The target, a bacterial YCII-related domain-containing protein: MLYVLHAYDFTDEQALDRRLAARPHHFEGARQLKANGHFVMGGALLSPEGTMIGSMMVVDFEHEQALRQWLDAEPYVTGQVWEKIDIKPFRQADI

The starting binder, a nanobody of 126 residues: QVQLVESGGGSVQAGGSLRLSCAASGNTLFVHIMGWFRQAPGKEREGVAALDEILGRTYYADSVKGRFTVSLDNAKNTVYLQMNSLKPEDTALYYCAASKTIFIGRLPTAEEVDYWGQGTQVTVSA

The predicted pose of the binder on its target:
Amino acid sequence: MLYVLHAYDFTDEQALDRRLAARPHHFEGARQLKANGHFVMGGALLSPEGTMIGSMMVVDFEHEQALRQWLDAEPYVTGQVWEKIDIKPFRQADI
Amino acid sequence: QVQLVESGGGSVQAGGSLRLSCAASGNTLFVHIMGWFRQAPGKEREGVAALDEILGRTYYADSVKGRFTVSLDNAKNTVYLQMNSLKPEDTALYYCAASKTIFIGRLPTAEEVDYWGQGTQVTVSA
Repeated sequence: MLYVLHAYDFTDEQALDRRLAARPHHFEGARQLKANGHFVMGGALLSPEGTMIGSMMVVDFEHEQALRQWLDAEPYVTGQVWEKIDIKPFRQADI
Repeated sequence: QVQLVESGGGSVQAGGSLRLSCAASGNTLFVHIMGWFRQAPGKEREGVAALDEILGRTYYADSVKGRFTVSLDNAKNTVYLQMNSLKPEDTALYYCAASKTIFIGRLPTAEEVDYWGQGTQVTVSA
């Protein structure tokens, strides 16, 4: 099942530093998700000024429990980069 | 839709204890945070305690830390609030709350709650 995730970073003065510190591990995790067929797409959400304020990901897991296990280990969660995470089941349009 | 049903409210004297329960039913898929808010007369709703099931973390308002404990029975979709060492200032209408958004390191605000219970009254006399 596809899931769409919208995550928003903490807004404290050190939040961007934590994101930059965690980013190499986040990218390695995303590469592993892709190699295992779990990653569809993702990237940074930007403010109108072009600063990173969050992330969007579309991921493919068989069930919610697998998604939860992945998210528990996600470097942006463990590194306190993401403050708010909204997850919905997702159906891609057939076009 | 998610329905939340609270129980366990009542009247106690200061220093007493109460345990609130909230049973969740309906489509609880992607309900990740469950917790408790309270509203005293003439005041805004304030967050009391919340539990994030995914990360196994609990969050408390400073005014209740060390006195209140939130817990979850996943098998019953039921969240509990154990309230010890109750004070008159704990008198309020207590609401069960649930959110589909995961919050890291803090309680949700009332505006960030997706589902509310009807509330259960807790009254603490001096």

The site spanned the target's helical residues from Glu64 to Thr78 and strand residues from Glu83 to Pro89, with Tyr3, Phe10 and Trp82 alongside. The nanobody, numbered sequentially rather than by an antibody scheme, used all three binding loops. In CDR3, Ile102 and Ile104 formed backbone hydrogen bonds with target Ile85 and Glu83. CDR2 lay against the helical part, and Phe30 of CDR1 rested on target Tyr3, Ile87 and Pro89.

All structures and outcomes here were computed, and none was measured experimentally. Each step mutated the baseline, the best design up to that point, and was compared with it.

The first step put leucine in place of Glu53 (CDR2) and asparagine in place of Phe103 (CDR3), and scored below the baseline. Glu53 had formed a salt bridge with target Arg68, which leucine cannot do, and Phe103 had lain against target Lys84. The variant could not be placed reliably, so its contacts were unknown.

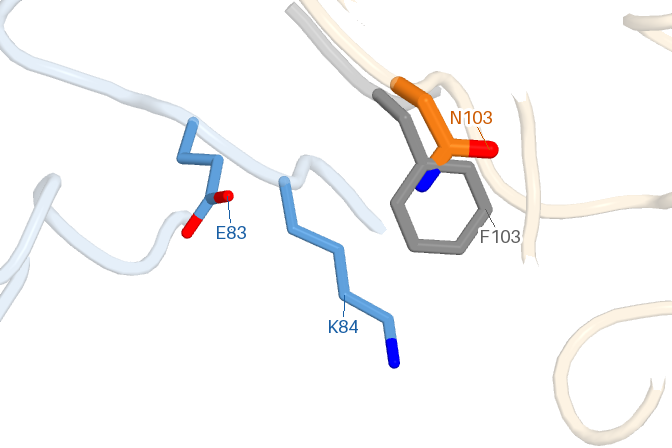
Asparagine in place of Phe103 near target Glu83 and Lys84, with the old side chain gray, the new one orange and target residues blue. In every panel, a dashed line is a polar contact in that particular model; some don't hold up in repeat predictions, and the text doesn't count them.

Lysine in place of Phe103, with methionine in place of Ile104 in CDR3, was predicted to be very harmful. Ile104 had nestled against target Phe10, Trp82 and Glu83. No dependable pose emerged, but a lysine beside target Lys84 may have been repelled.

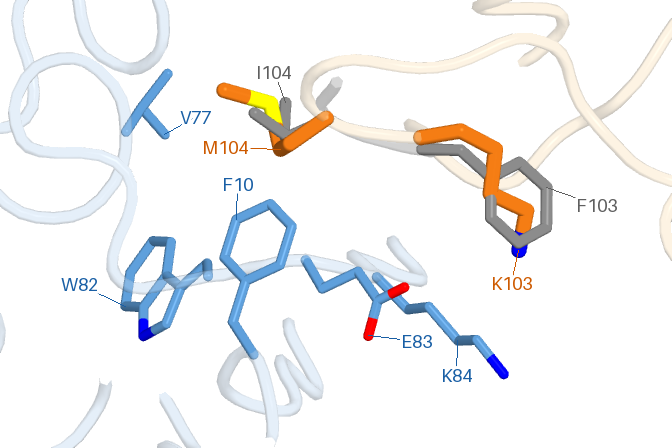
Lysine at 103 and methionine at 104, with target Phe10, Trp82, Glu83 and Lys84.

Serine in place of Phe30 and glycine in place of Ile102 were together predicted to be harmless, and the baseline stayed. Both side chains lost their packing, though glycine kept the backbone bond to target Ile85. The nanobody shifted, giving up CDR2 contacts with target Asp72 and Val77 and the Arg68 salt bridge. New contacts, from His32 to target Ile85 and from Ile54 to target Arg68 and Ile87, perhaps compensated.

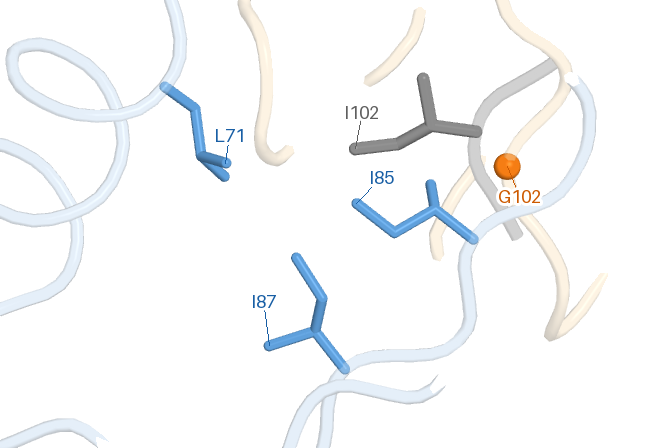
Glycine in place of Ile102, with target Leu71, Ile85 and Ile87.

Tyrosine in place of both Phe103 and Glu112, in CDR3, gave a poorer predicted binder with an uncertain pose. The mutations added a hydroxyl to the ring lying on target Lys84 and removed an acid that had grazed that lysine. Either could have mattered.

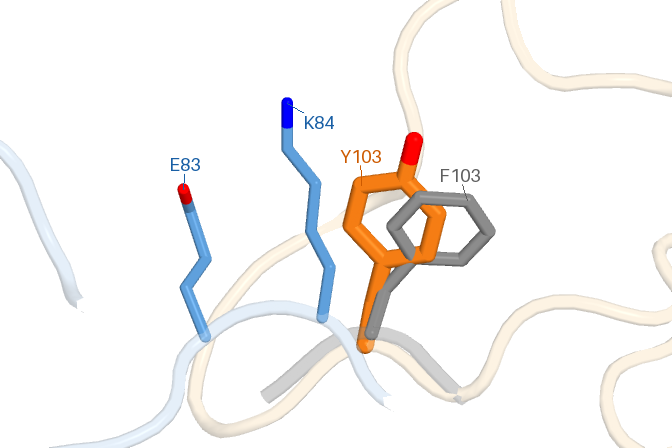
Tyrosine in place of Phe103, with target Glu83 and Lys84.

With aspartate in place of Ile54 (CDR2) and glutamate in place of Phe103, the design scored far below the baseline. Acids might seem suited to target Arg68 and Lys84, yet no trustworthy pose was found. The original residues had packed against these side chains, whose long carbon stems may favor nonpolar neighbors.

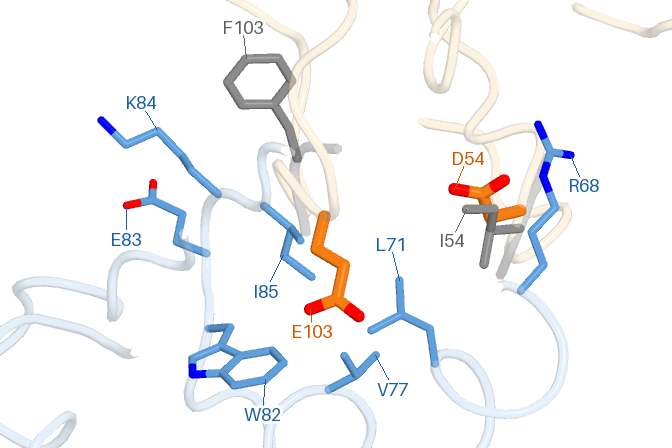
Aspartate at 54 and glutamate at 103, laid onto the earlier pose, with target Arg68, Leu71, Glu83 and Lys84.

Arginine in place of Ile54 and histidine in place of Arg106 (CDR3) were predicted to be harmful. Arg54 made a salt bridge with target Glu64 but brought its positive charge against target Arg68, which lost its bridge to Glu53. His106 offered target Glu83 a hydrogen bond where arginine had made a salt bridge. A new bridge from Glu112 to target Lys84 was apparently too little to compensate.

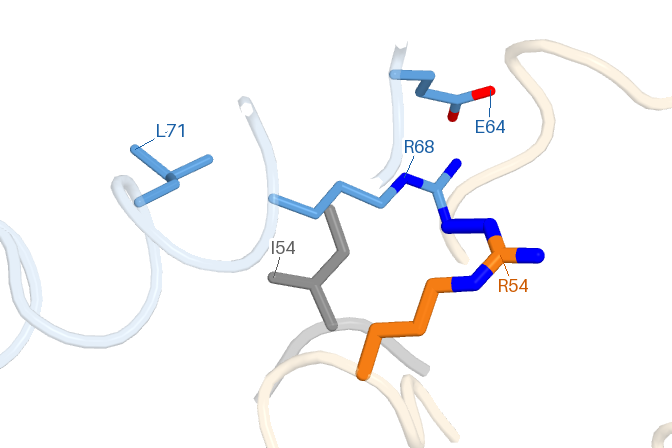
Arginine in place of Ile54, with target Glu64, Arg68 and Leu71.

Next came arginine in place of Ile102 and tryptophan in place of Phe103, a much poorer predicted binder. The original pair had packed against target Ile85 and Lys84. The new pose was unreliable, but larger side chains could have crowded the backbone pairing there.

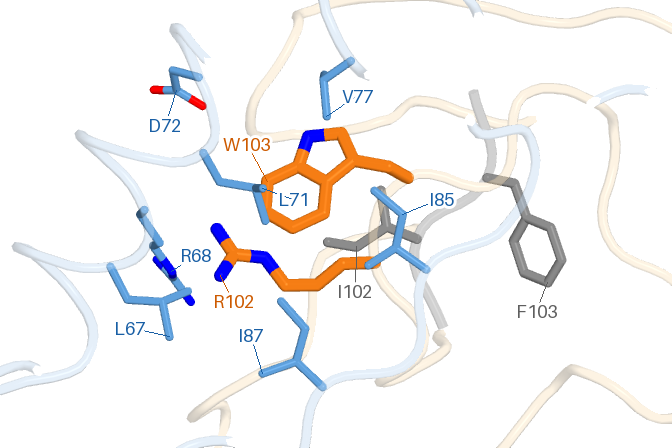
Arginine at 102 and tryptophan at 103, with target Arg68, Leu71, Ile85 and Ile87.

Aspartate in place of both Phe30 and Glu112 scored below the baseline. Asp112 formed a salt bridge with target Lys84, but Asp30 only brushed target Lys88. Losing the ring's cover over target Tyr3, Ile87 and Pro89 plausibly outweighed the new charge pair.

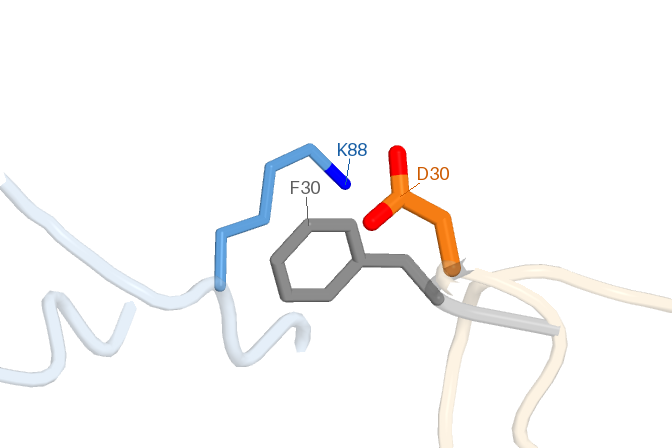
Aspartate in place of Phe30 near target Lys88, with the old binder laid onto the new pose.

Threonine in place of Ile104 and aspartate in place of Arg106 were predicted to be harmful, and left the pose in doubt. Threonine offers less nonpolar surface to target Phe10 and Trp82, while aspartate would face the like charge of target Glu83, formerly arginine's partner.

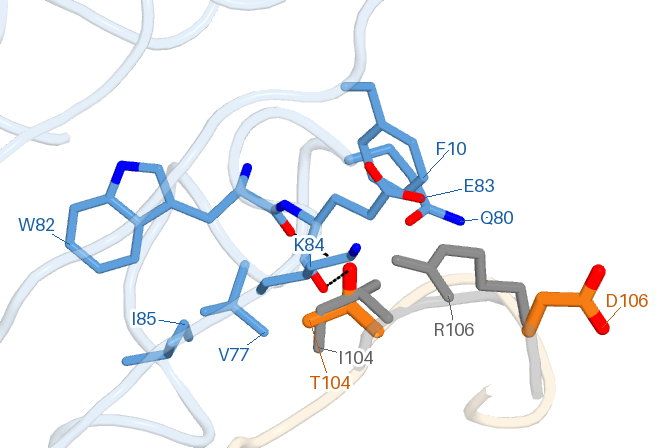
Threonine at 104 and aspartate at 106, with target Phe10, Trp82, Glu83 and Lys84.

A step with tyrosine in place of Phe30 and glutamate in place of Arg106 scored far below the baseline. The variant could not be positioned with certainty. Charge reversal beside target Glu83 was again a possible cause, as was a hydroxyl on the largely nonpolar patch under residue 30.

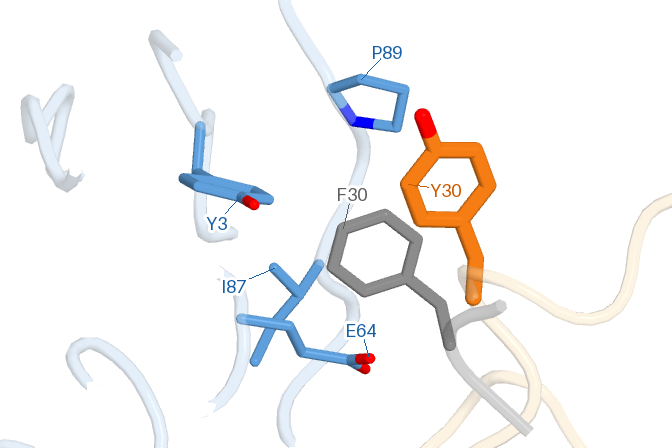
Tyrosine in place of Phe30, with target Tyr3, Glu64, Ile87 and Pro89.

Alanine in place of Leu29 (CDR1) and valine in place of Ile54 were predicted to be helpful, and became part of the baseline. Leu29 had only skimmed target Glu64, and alanine made no lasting contact. Val54 still packed against target Arg68, while Leu55 gained contact with target Leu71. The smaller side chains may have let CDR2 settle against the helix.

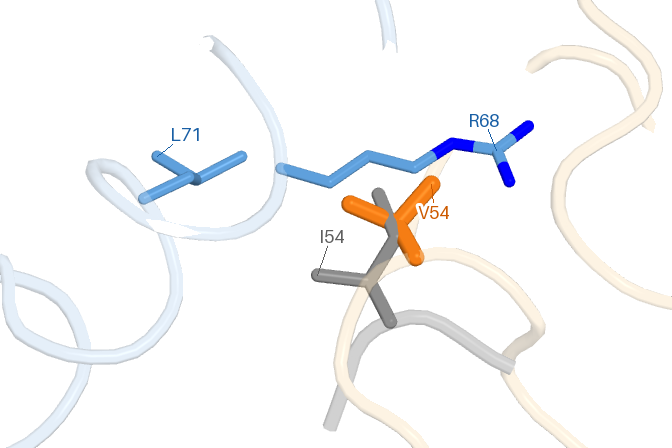
Valine in place of Ile54, with target Arg68 and Leu71.

Tyrosine in place of His32 (CDR1) and isoleucine in place of Phe103 gave a better predicted binder, and both were kept. Histidine had hardly reached target Glu64 and Ile87, whereas the longer tyrosine hydrogen-bonded to Glu64 and leaned on target Arg68. Ile103 preserved the packing on target Lys84. The new contacts suggested tyrosine's contribution, but neither mutation was tested alone.

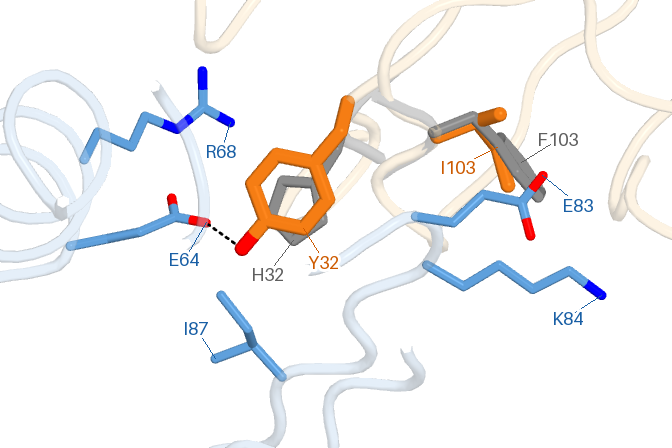
Tyrosine at 32 and isoleucine at 103, with target Glu64, Arg68 and Lys84.

Lysine in place of Tyr32, with valine in place of Ile102, scored below this baseline. Val102 retained the bond and packing with target Ile85, but Lys32 scarcely met target Glu64 despite its opposite charge. Tyrosine's contacts vanished, and Phe30 and Leu55 lost some packing, which suggested that the ring had helped seat the loops.

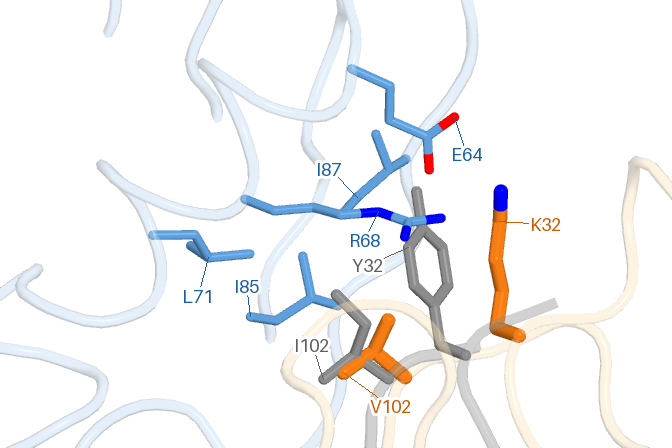
Lysine at 32 and valine at 102, with target Glu64, Arg68 and Ile85.

Isoleucine in place of Thr101 (CDR3) and tryptophan in place of Ile103 made a poorer predicted binder. Ile101 packed on target Lys84 and Asp86, which threonine had only grazed, and Trp103 also lay on Lys84. However, the salt bridge that Glu112 made to that lysine in the baseline disappeared, perhaps displaced by the added bulk.

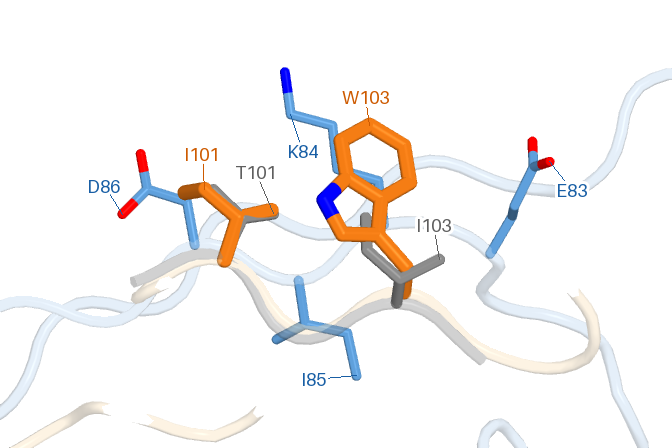
Isoleucine at 101 and tryptophan at 103, with target Lys84 and Asp86.

Tyrosine in place of Phe30 and isoleucine in place of Tyr32 were predicted to be very harmful. Tyr30 kept target Pro89 but lost Tyr3, Glu64 and Ile87. Ile32, shorter and without a hydroxyl, held neither target Glu64 nor Arg68. CDR1 thus lost much of its modelled hold.

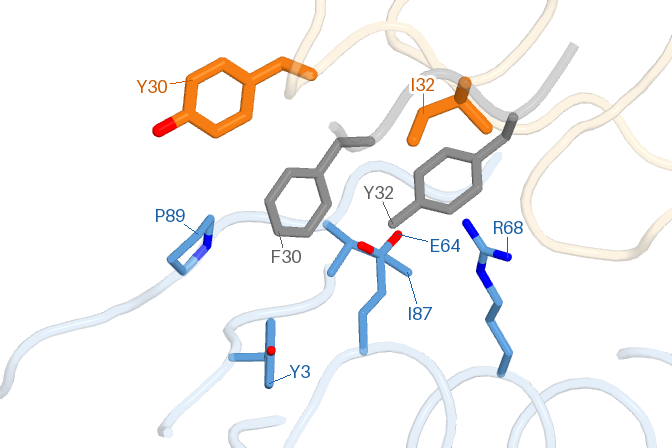
Tyrosine at 30 and isoleucine at 32, with target Tyr3, Glu64, Arg68, Ile87 and Pro89.

Asparagine in place of Asp52 (CDR2) and methionine in place of Ile104 scored above the baseline and were carried forward. Residue 52 had no stable target contact in either form, though nearby Leu55 gained a backbone hydrogen bond to target Asp72. Met104 kept the backbone bond and packing with target Glu83. Methionine was evidently tolerated here, casting suspicion on its earlier partner, Lys103.

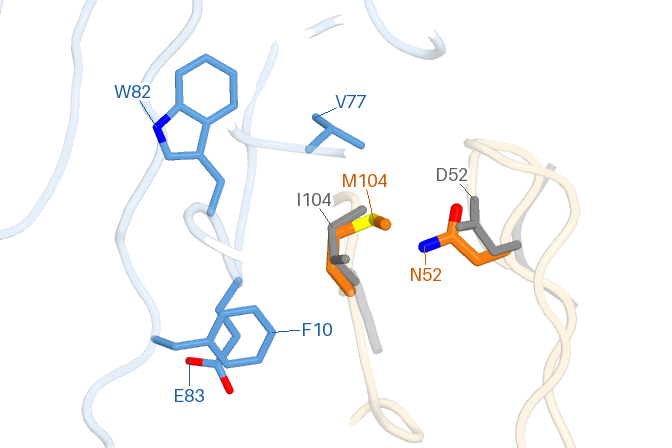
Asparagine at 52 and methionine at 104, with target Phe10, Val77, Trp82 and Glu83.

Proline in place of Val54 and serine in place of Thr101 yielded a much poorer predicted binder. Ser101 gained a hydrogen bond to target Asp86. But proline lost valine's packing, by then on target Leu71, and Leu55 lost its backbone bond to target Asp72. Proline's rigid ring may have distorted CDR2.

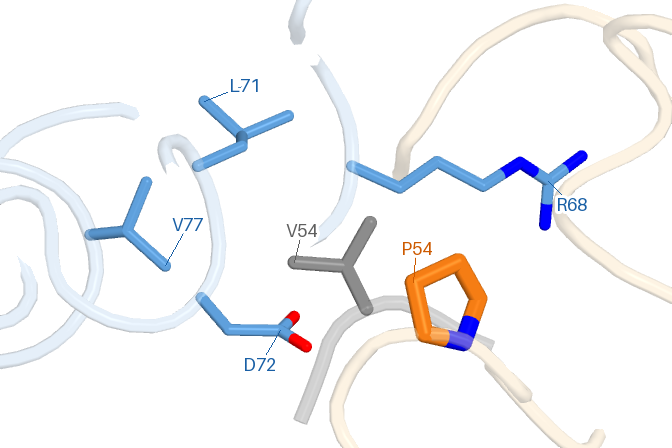
Proline in place of Val54, with target Arg68, Leu71 and Asp72.

Glutamine in place of Glu53 and valine in place of Ser99 (CDR3) were predicted to be helpful, and joined the baseline. The salt bridge to target Arg68 became a hydrogen bond, and residue 99 stayed clear of the target. These contacts did not explain the gain, though shedding an acid may have suited the acid-rich surroundings.

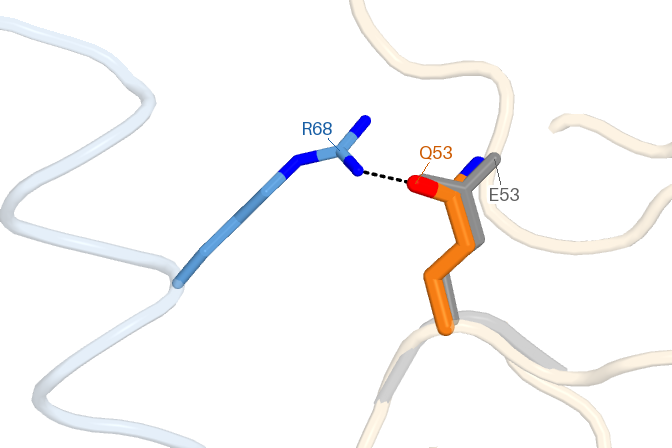
Glutamine in place of Glu53, with target Arg68.

Leucine in place of Phe30, with isoleucine back in place of Met104, scored below the baseline. Ile104 regained contact with target Trp82, but Leu30 kept only target Glu64 and Pro89, apparently too small to cover Tyr3 and Ile87. CDR2 also lost its hydrogen bonds to target Arg68 and Asp72.

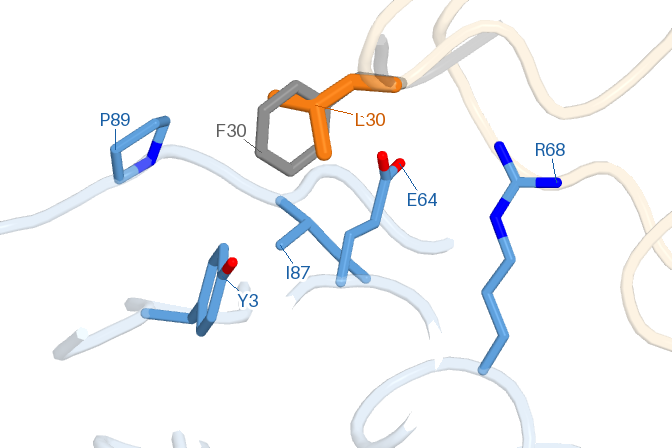
Leucine in place of Phe30, with target Tyr3, Glu64, Ile87 and Pro89.

The best design carried Ala29, Tyr32, Asn52, Gln53, Val54, Val99, Ile103 and Met104. It scored far above the start and had a confidently predicted interface.

Its sequence: QVQLVESGGGSVQAGGSLRLSCAASGNTAFVYIMGWFRQAPGKEREGVAALNQVLGRTYYADSVKGRFTVSLDNAKNTVYLQMNSLKPEDTALYYCAAVKTIIMGRLPTAEEVDYWGQGTQVTVSA

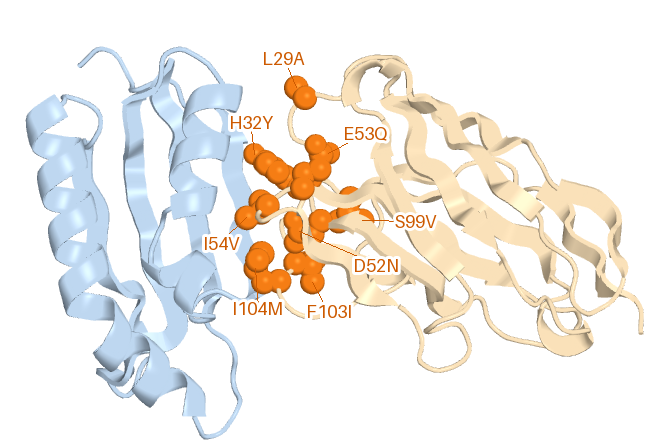
The whole final complex, with the target pale blue, the binder pale orange and the side chains that differ from the start as orange spheres.

Because mutations came in pairs, the preferences at single positions remain inferences. Along the target's strand, the predictions favor backbone pairing from binder residues 102 and 104 to Ile85 and Glu83, with moderately sized nonpolar side chains at 102 to 104. They also favor Arg106 opposite target Glu83 and an acid at 112 opposite target Lys84.

In CDR1, they favor phenylalanine at 30 over target Tyr3, Ile87 and Pro89, and tyrosine at 32 to engage target Glu64 and Arg68. In CDR2, they favor glutamine at 53 for target Arg68, a small branched residue at 54, and Leu55 against target Asp72, Val77 and Thr78.

The predictions argue against charge or proline at 54, polar residues or tryptophan at 103, and acids at 106. Replacing Phe30 broke even only when the pose shifted, and a new salt bridge or hydrogen bond often failed to make up for contacts lost elsewhere.